# A nanobody against a helical face of 4a-hydroxytetrahydrobiopterin dehydratase

An arginine sits on a helix of 4a-hydroxytetrahydrobiopterin dehydratase from Chloroflexota, our target, with an aspartate, two isoleucines and a tryptophan nearby. Its side chain combines a positively charged tip with a long, largely nonpolar stem.

Target sequence: MNPLRNQTCTPIDESTNPLSESEIAELQSNAPHWEVETENNVKHLKRQFAFPDFSGAAAFANAVAEQANTQKHHPRLIIEPGLVLVDWWTKDIGGLHRNDFIMAVYTDDIYARWDLISGEKDEVEEASDESFPASDPPAW

Starting nanobody (VHH): QVQLQESGGGLVQAGGSLRLSCAASGSNVGGFPMGWYRQAPGKQREFVAISIGGYTRYAGSVKGRFTISRDNAKNTVYLQMNSLEPEDTAVYYCNVLLGGRDYWGQGTQVTVSA

Predicted complex (target, then binder):
């Protein structure tokens, strides 16, 4: 179970410090495909996401933006044909915060179902014989 | 935890229309993958429609007749079903992928009479 998945972003106040190296390492285990990069002495949490075309990339970026607005914490998004770079950091503290890792996990979850929309195995309209790997509906 | 509640099912004659609604509570679902599935008696559950960030995809059997839409302000997804056929008779389930888990509604019965 990923402990960050059921959490929401918290407001940042003046007493908030950026995460330490050891805190980052601990949280990064929940977002193992993300990389920590330093830009102008500020740590950023980045991942690139692949898509078959620009329309898919734009739709993914929009889905991330919807959750960013809900959580009141916003990333940098770079949208290219076939690719979105998502870049989380907390500007007000000049570094990384738990919120950045929470949003990284949300971003991963948004991406997880994208293969159904891409149509990788079938370029025509789908018959319904493809199923999600999803579980059965819960019993009432 | 997110809870999903479907409504709008019922009995309709072939050629008719229904609009299903799925209201989410407990978490904001905007941006997360949401879709509709259905299960006819004695059959496996099958995909109907999905929406992610403005992208939509439909099962071939319903394309052109069904439309998925979302109202993120109301935390709700819809399925507009037109030109209904008896083969569309099923329990329709709403789904969201959130927090690494699929959440399901309890389902709403749609029955299309000849």

Numbering runs sequentially along each chain, without an antibody scheme. All structures and binding effects here were computed, and none was measured. A script made swaps in the parent, the best design at the time, and each variant was compared with that parent.

## P33R

P33 lay in CDR1, with no assignable contacts because the starting nanobody had no reliable pose. Predicted affinity decreased. The variant could not be placed confidently either, leaving no structural explanation.

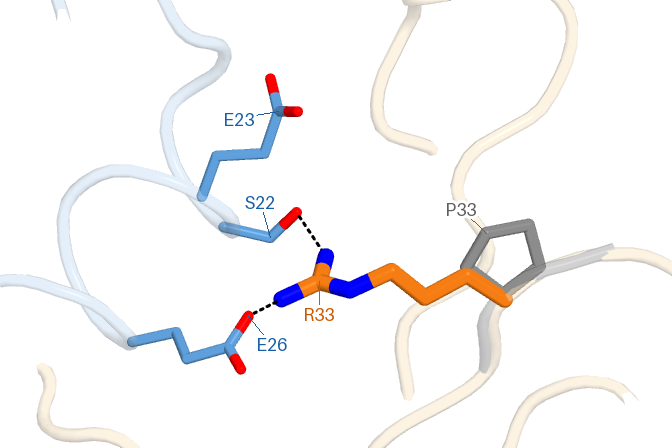
P33R near target S22, E23 and E26, with the old binder overlaid on the new pose, the old side chain gray, the new one orange and target residues blue. The close-ups each come from a single predicted structure, whose polar contacts are dashed; a bond that most other predictions lack is treated as absent in the text.

## R101E

The contacts of R101, in CDR3, were likewise unknown. This swap increased predicted affinity, and the variant became the parent. E101 formed a salt bridge with target R5, so reversing the charge probably turned a repulsion into an attraction.

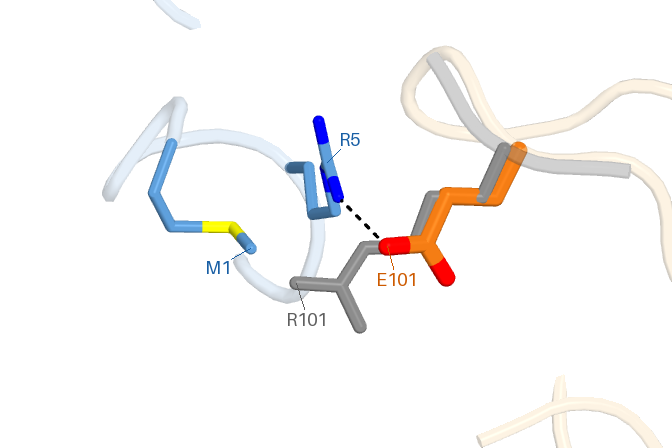
R101E with target M1 and R5.

## N28T + L97K

N28 in CDR1 hydrogen-bonded to target Q67 and rested against T70, while L97 in CDR3 packed against target R113. Predicted affinity decreased, and the pose became uncertain. Lysine may have been repelled by R113, though the shorter threonine could also have lost its reach to Q67.

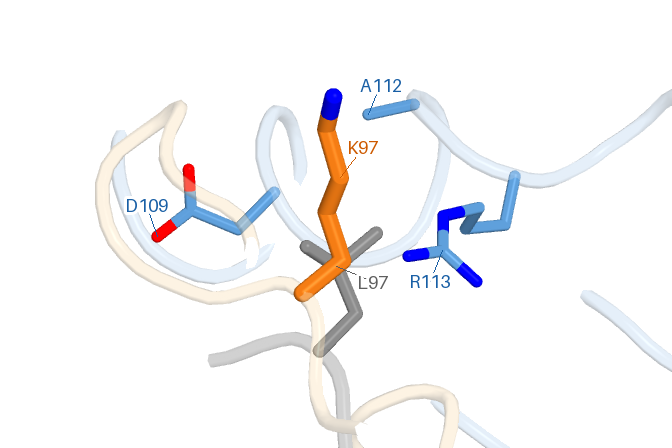
L97K with target D109, A112 and R113.

## P33Y + R57N

P33 lay against target I110 and R113. R57 in CDR2 hydrogen-bonded to the backbone of target L116 and paired with D122. There was a large decrease in predicted affinity, with no dependable pose. Tyrosine may have crowded the helix, and asparagine lacks arginine's charge and length.

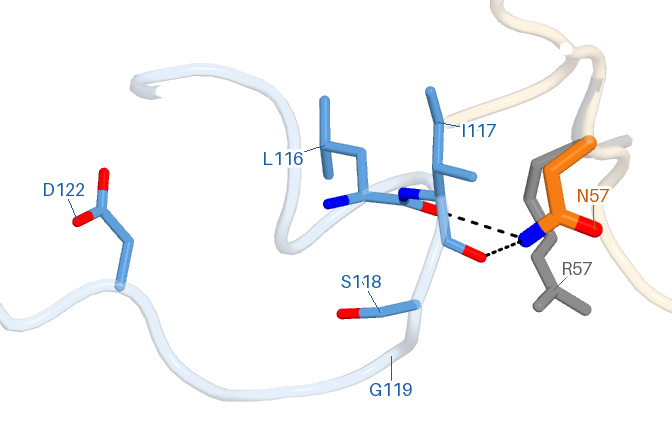
R57N with target L116, I117 and D122.

## Y58F

Y58 in CDR2 had no lasting contact with the target. Predicted affinity was essentially unchanged, and the parent stayed. F58 also made no steady contact, suggesting that the hydroxyl mattered little despite some changes elsewhere in the interface.

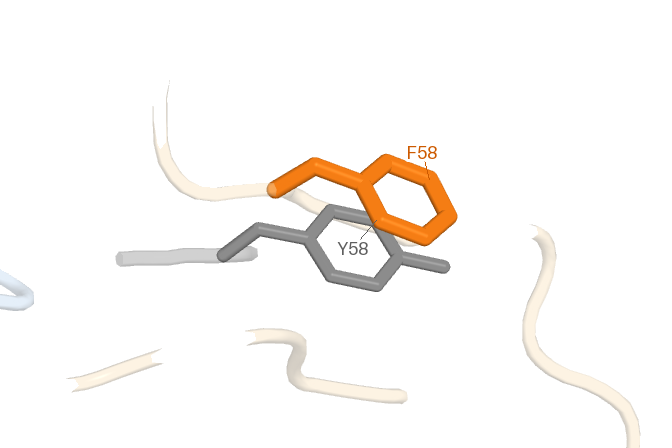
Y58F, with no target residue close enough to draw.

## R57K + G99F

R57 still reached target L116 and D122, and the backbone of G99 in CDR3 hydrogen-bonded to target R5 and D109. Predicted affinity held about level, so neither swap was kept. In a shifted pose, K57 packed against target I117, and F99 against Q71 and Y106. The new packing may have offset lost polar contacts, including CDR1's bonds to target Q67.

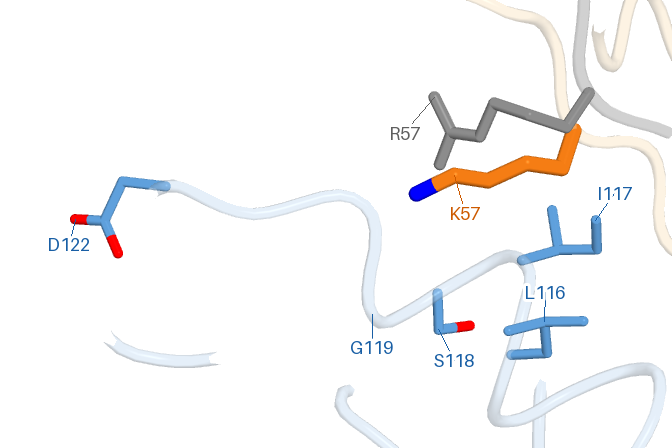
R57K with target L116, I117 and D122.

## G31F + D102N

The backbone of G31 in CDR1 hydrogen-bonded to target E66, and D102 in CDR3 formed a salt bridge with target R113. Together the swaps sharply decreased predicted affinity. No reliable pose remained. Neutralizing the aspartate and putting a ring where the backbone approached the helix were both plausible causes.

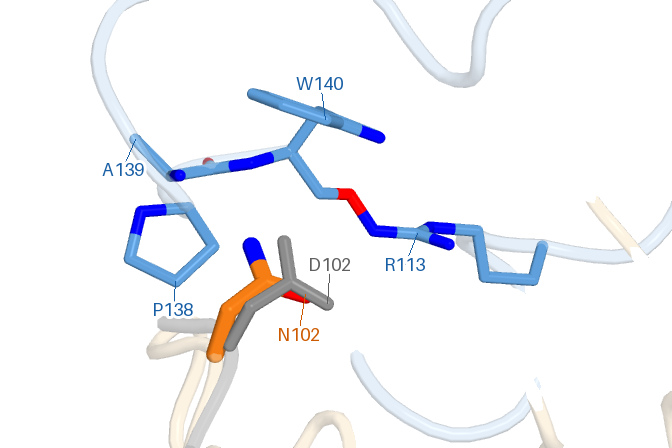
D102N, with the variant overlaid on the earlier pose, near target R113, P138 and W140.

## G30N + F32M

In CDR1, G30 made a backbone hydrogen bond to target Q67, and F32 packed against Q67, Y106, D109 and I110. Predicted affinity increased greatly, making this the parent. N30 only grazed the target, while M32 kept the packing against Y106, D109 and I110. The pose shifted, bringing binder S27 to target N6 and binder P33 to target D109. Flexible methionine may have fitted better than a rigid ring, but neither swap was tested alone.

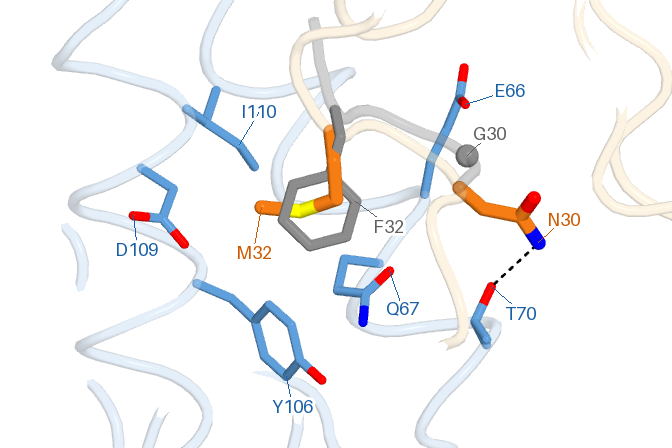
G30N + F32M with target E66, Q67, Y106, D109 and I110.

## L97N + Y103A

L97 now packed against both target D109 and R113, and Y103 in CDR3 hydrogen-bonded to target R5. A steep decrease in predicted affinity followed. The pose moved, N97 touched only R113, and A103 had no stable contact. Reduced packing and the missing hydrogen bond probably both contributed.

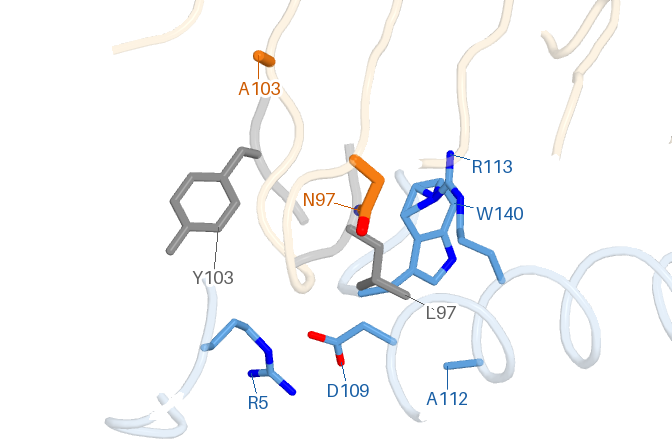
L97N + Y103A with target R5, D109 and R113.

## L97E + E101I

L97 lay against target D109 and R113, whereas E101 by now merely brushed target M1. Predicted affinity decreased greatly, and the binder could no longer be placed with confidence. Glutamate might have paired with R113, but it also brought a negative charge near D109. Removing the charge at 101 may have cost something too.

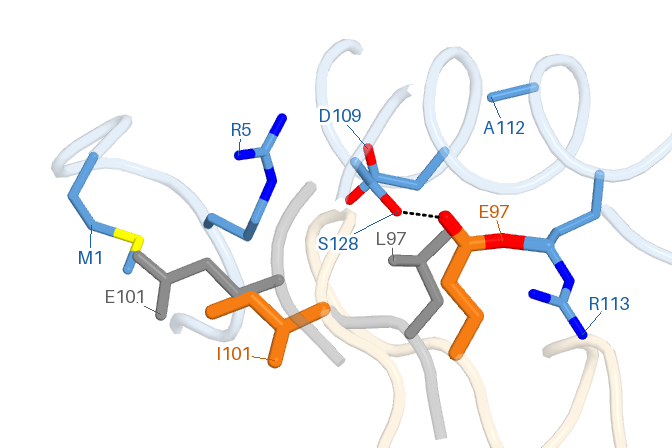
L97E + E101I with target M1, R5, D109 and R113.

## D102E

D102 paired with target R113 and touched S135. Lengthening it by a methylene decreased predicted affinity. E102 kept the salt bridge but lost the S135 contact, suggesting that the position depended on geometry as well as charge.

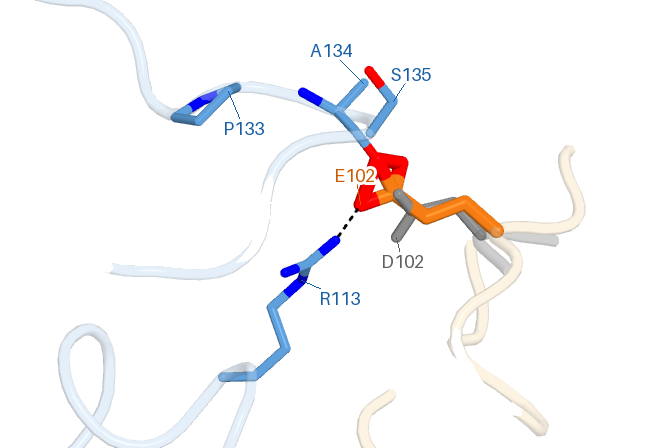
D102E with target R113 and S135.

## L98Q

L98 in CDR3 rested against target N6. With glutamine there, predicted affinity decreased. Q98 touched both N6 and Y106 in a shifted pose, so the contacts offered no clear explanation.

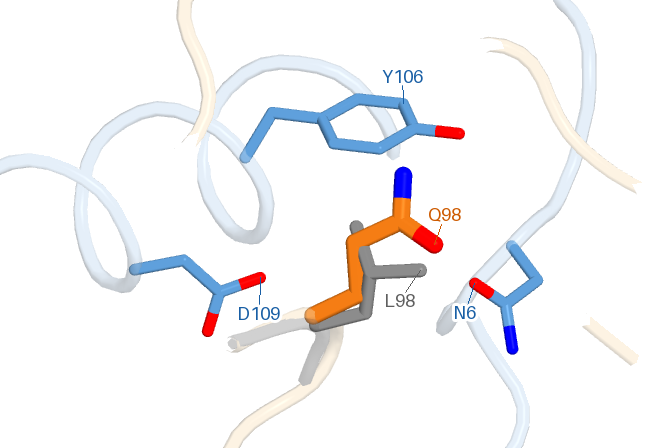
L98Q with target N6, Y106 and D109.

## G53A + G99D

G53 in CDR2 skimmed target A63 and E66, and the G99 backbone hydrogen-bonded to target D109. The pair decreased predicted affinity. As the pose moved, A53 packed against A63 and E66, while D99 kept its backbone bond and reached target R5 and N6. However, its carboxylate lay close to D109, and repulsion may have outweighed the new contacts.

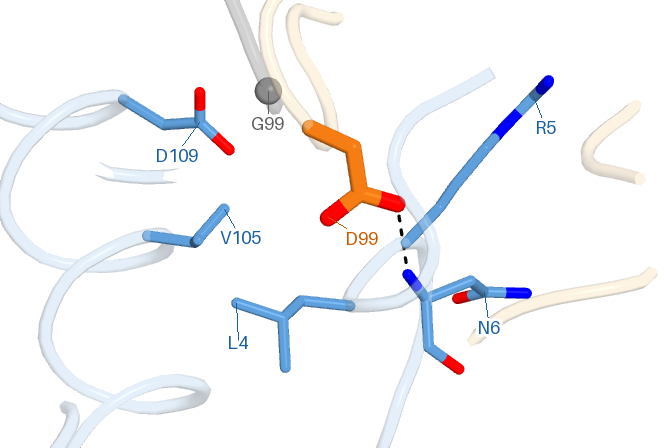
G99D with target R5, N6 and D109.

## N30S + L97I

N30 made only glancing contact with target E66, Q67 and T70, and L97 packed against D109 and R113. Predicted affinity increased, and both swaps were carried forward. S30 packed against E66 and made a backbone hydrogen bond to Q67, while I97 kept leucine's partners. Binder N28 and R57 also gained hydrogen bonds. The smaller serine may have let CDR1 settle closer, though isoleucine's share could not be separated.

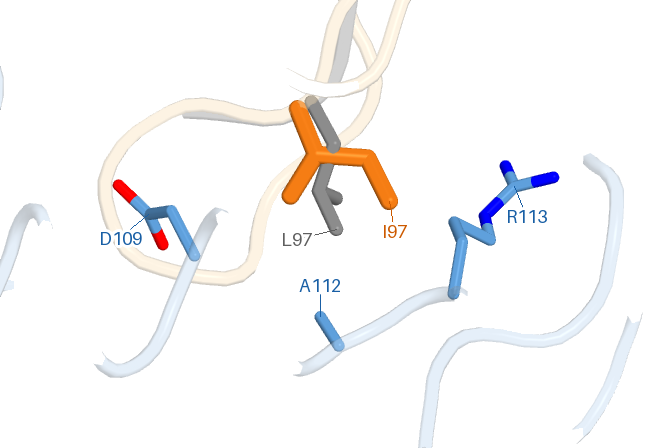
L97I with target D109, A112 and R113.

## I97L + D102E

I97 packed against target D109 and R113, and D102 paired with R113. Predicted affinity showed a large decrease. Both positions kept those partners, but binder G26 lost its backbone bond to target N6. D102E had already been unfavorable alone, so the result did not establish that isoleucine was better than leucine.

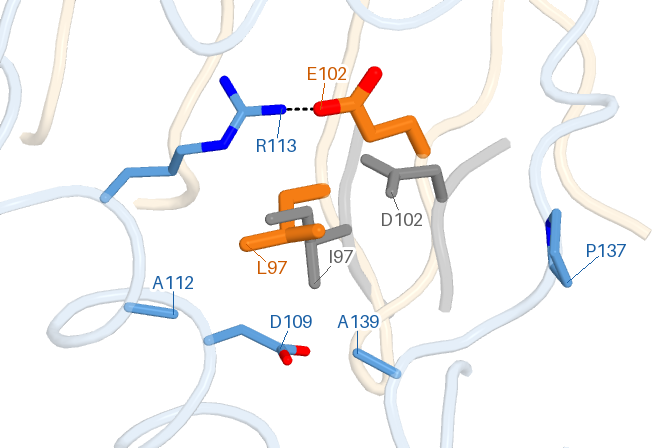
I97L + D102E with target D109, A112 and R113.

## S30N + G53L

S30 contacted target E66 and Q67, while G53 lightly touched A59, N62, A63 and E66. Predicted affinity decreased substantially. L53 packed against A63 and E66, but N30 scarcely reached Q67, and binder G26 and N28 lost hydrogen bonds in a shifted pose. The added bulk may have pushed CDR1 out of position.

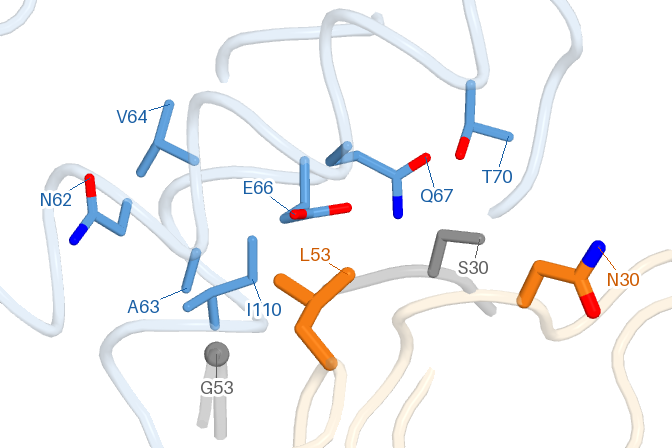
S30N + G53L with target A63, E66 and Q67.

## L98Q + D102E

L98 only brushed target R5, N6, Y106 and D109, and D102 held its salt bridge with R113. The combination brought a large decrease in predicted affinity. Q98 packed against Y106 and E102 kept the bridge, but the pose moved and CDR1 lost hydrogen bonds to target N6 and Q67. Each swap had been unfavorable in an earlier parent, and their costs may have added up.

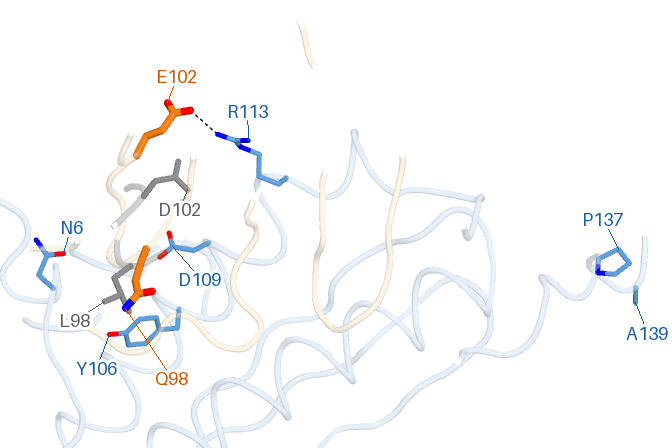
L98Q + D102E with target N6, Y106, D109 and R113.

## The best design

The N30S + L97I variant was the best overall. It differed from the start by G30S + F32M + L97I + R101E, with much higher predicted affinity and a confidently modelled interface.

Its sequence: QVQLQESGGGLVQAGGSLRLSCAASGSNVSGMPMGWYRQAPGKQREFVAISIGGYTRYAGSVKGRFTISRDNAKNTVYLQMNSLEPEDTAVYYCNVILGGEDYWGQGTQVTVSA

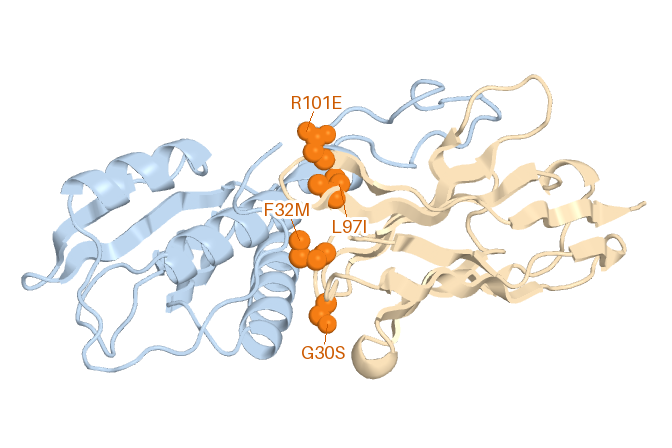
The whole final complex, with the target pale blue, the binder pale orange and side chains that differ from the start as orange spheres.

## What this target wants

The predictions favored nonpolar packing along the target helix from Y106 to I117, supplied by binder M32, P33, I50, I52, Y55 and I97. Target R113 was central: hydrophobic side chains lay against it while binder D102 paired with its charge. Aspartate was preferred to glutamate there, and leucine or isoleucine suited position 97.

Hydrogen bonds surrounded this core. Binder G26 and S27 reached target N6, N28 through G31 met target E66, Q67 and T70, and framework N72 also bonded to E66. The backbones of binder G99 and G100 held target D109, Y103 reached target R5, and R57 bonded to the target backbone at I117 and E120. Glutamate was favored over arginine at 101, although its salt bridge did not persist.

The predictions argued against glutamine at 98 and large residues at 33. They also disfavored polar or charged residues at 97, an acid at 99, and side chains replacing glycine at 31 or 53, though those lessons came from paired swaps and were less certain.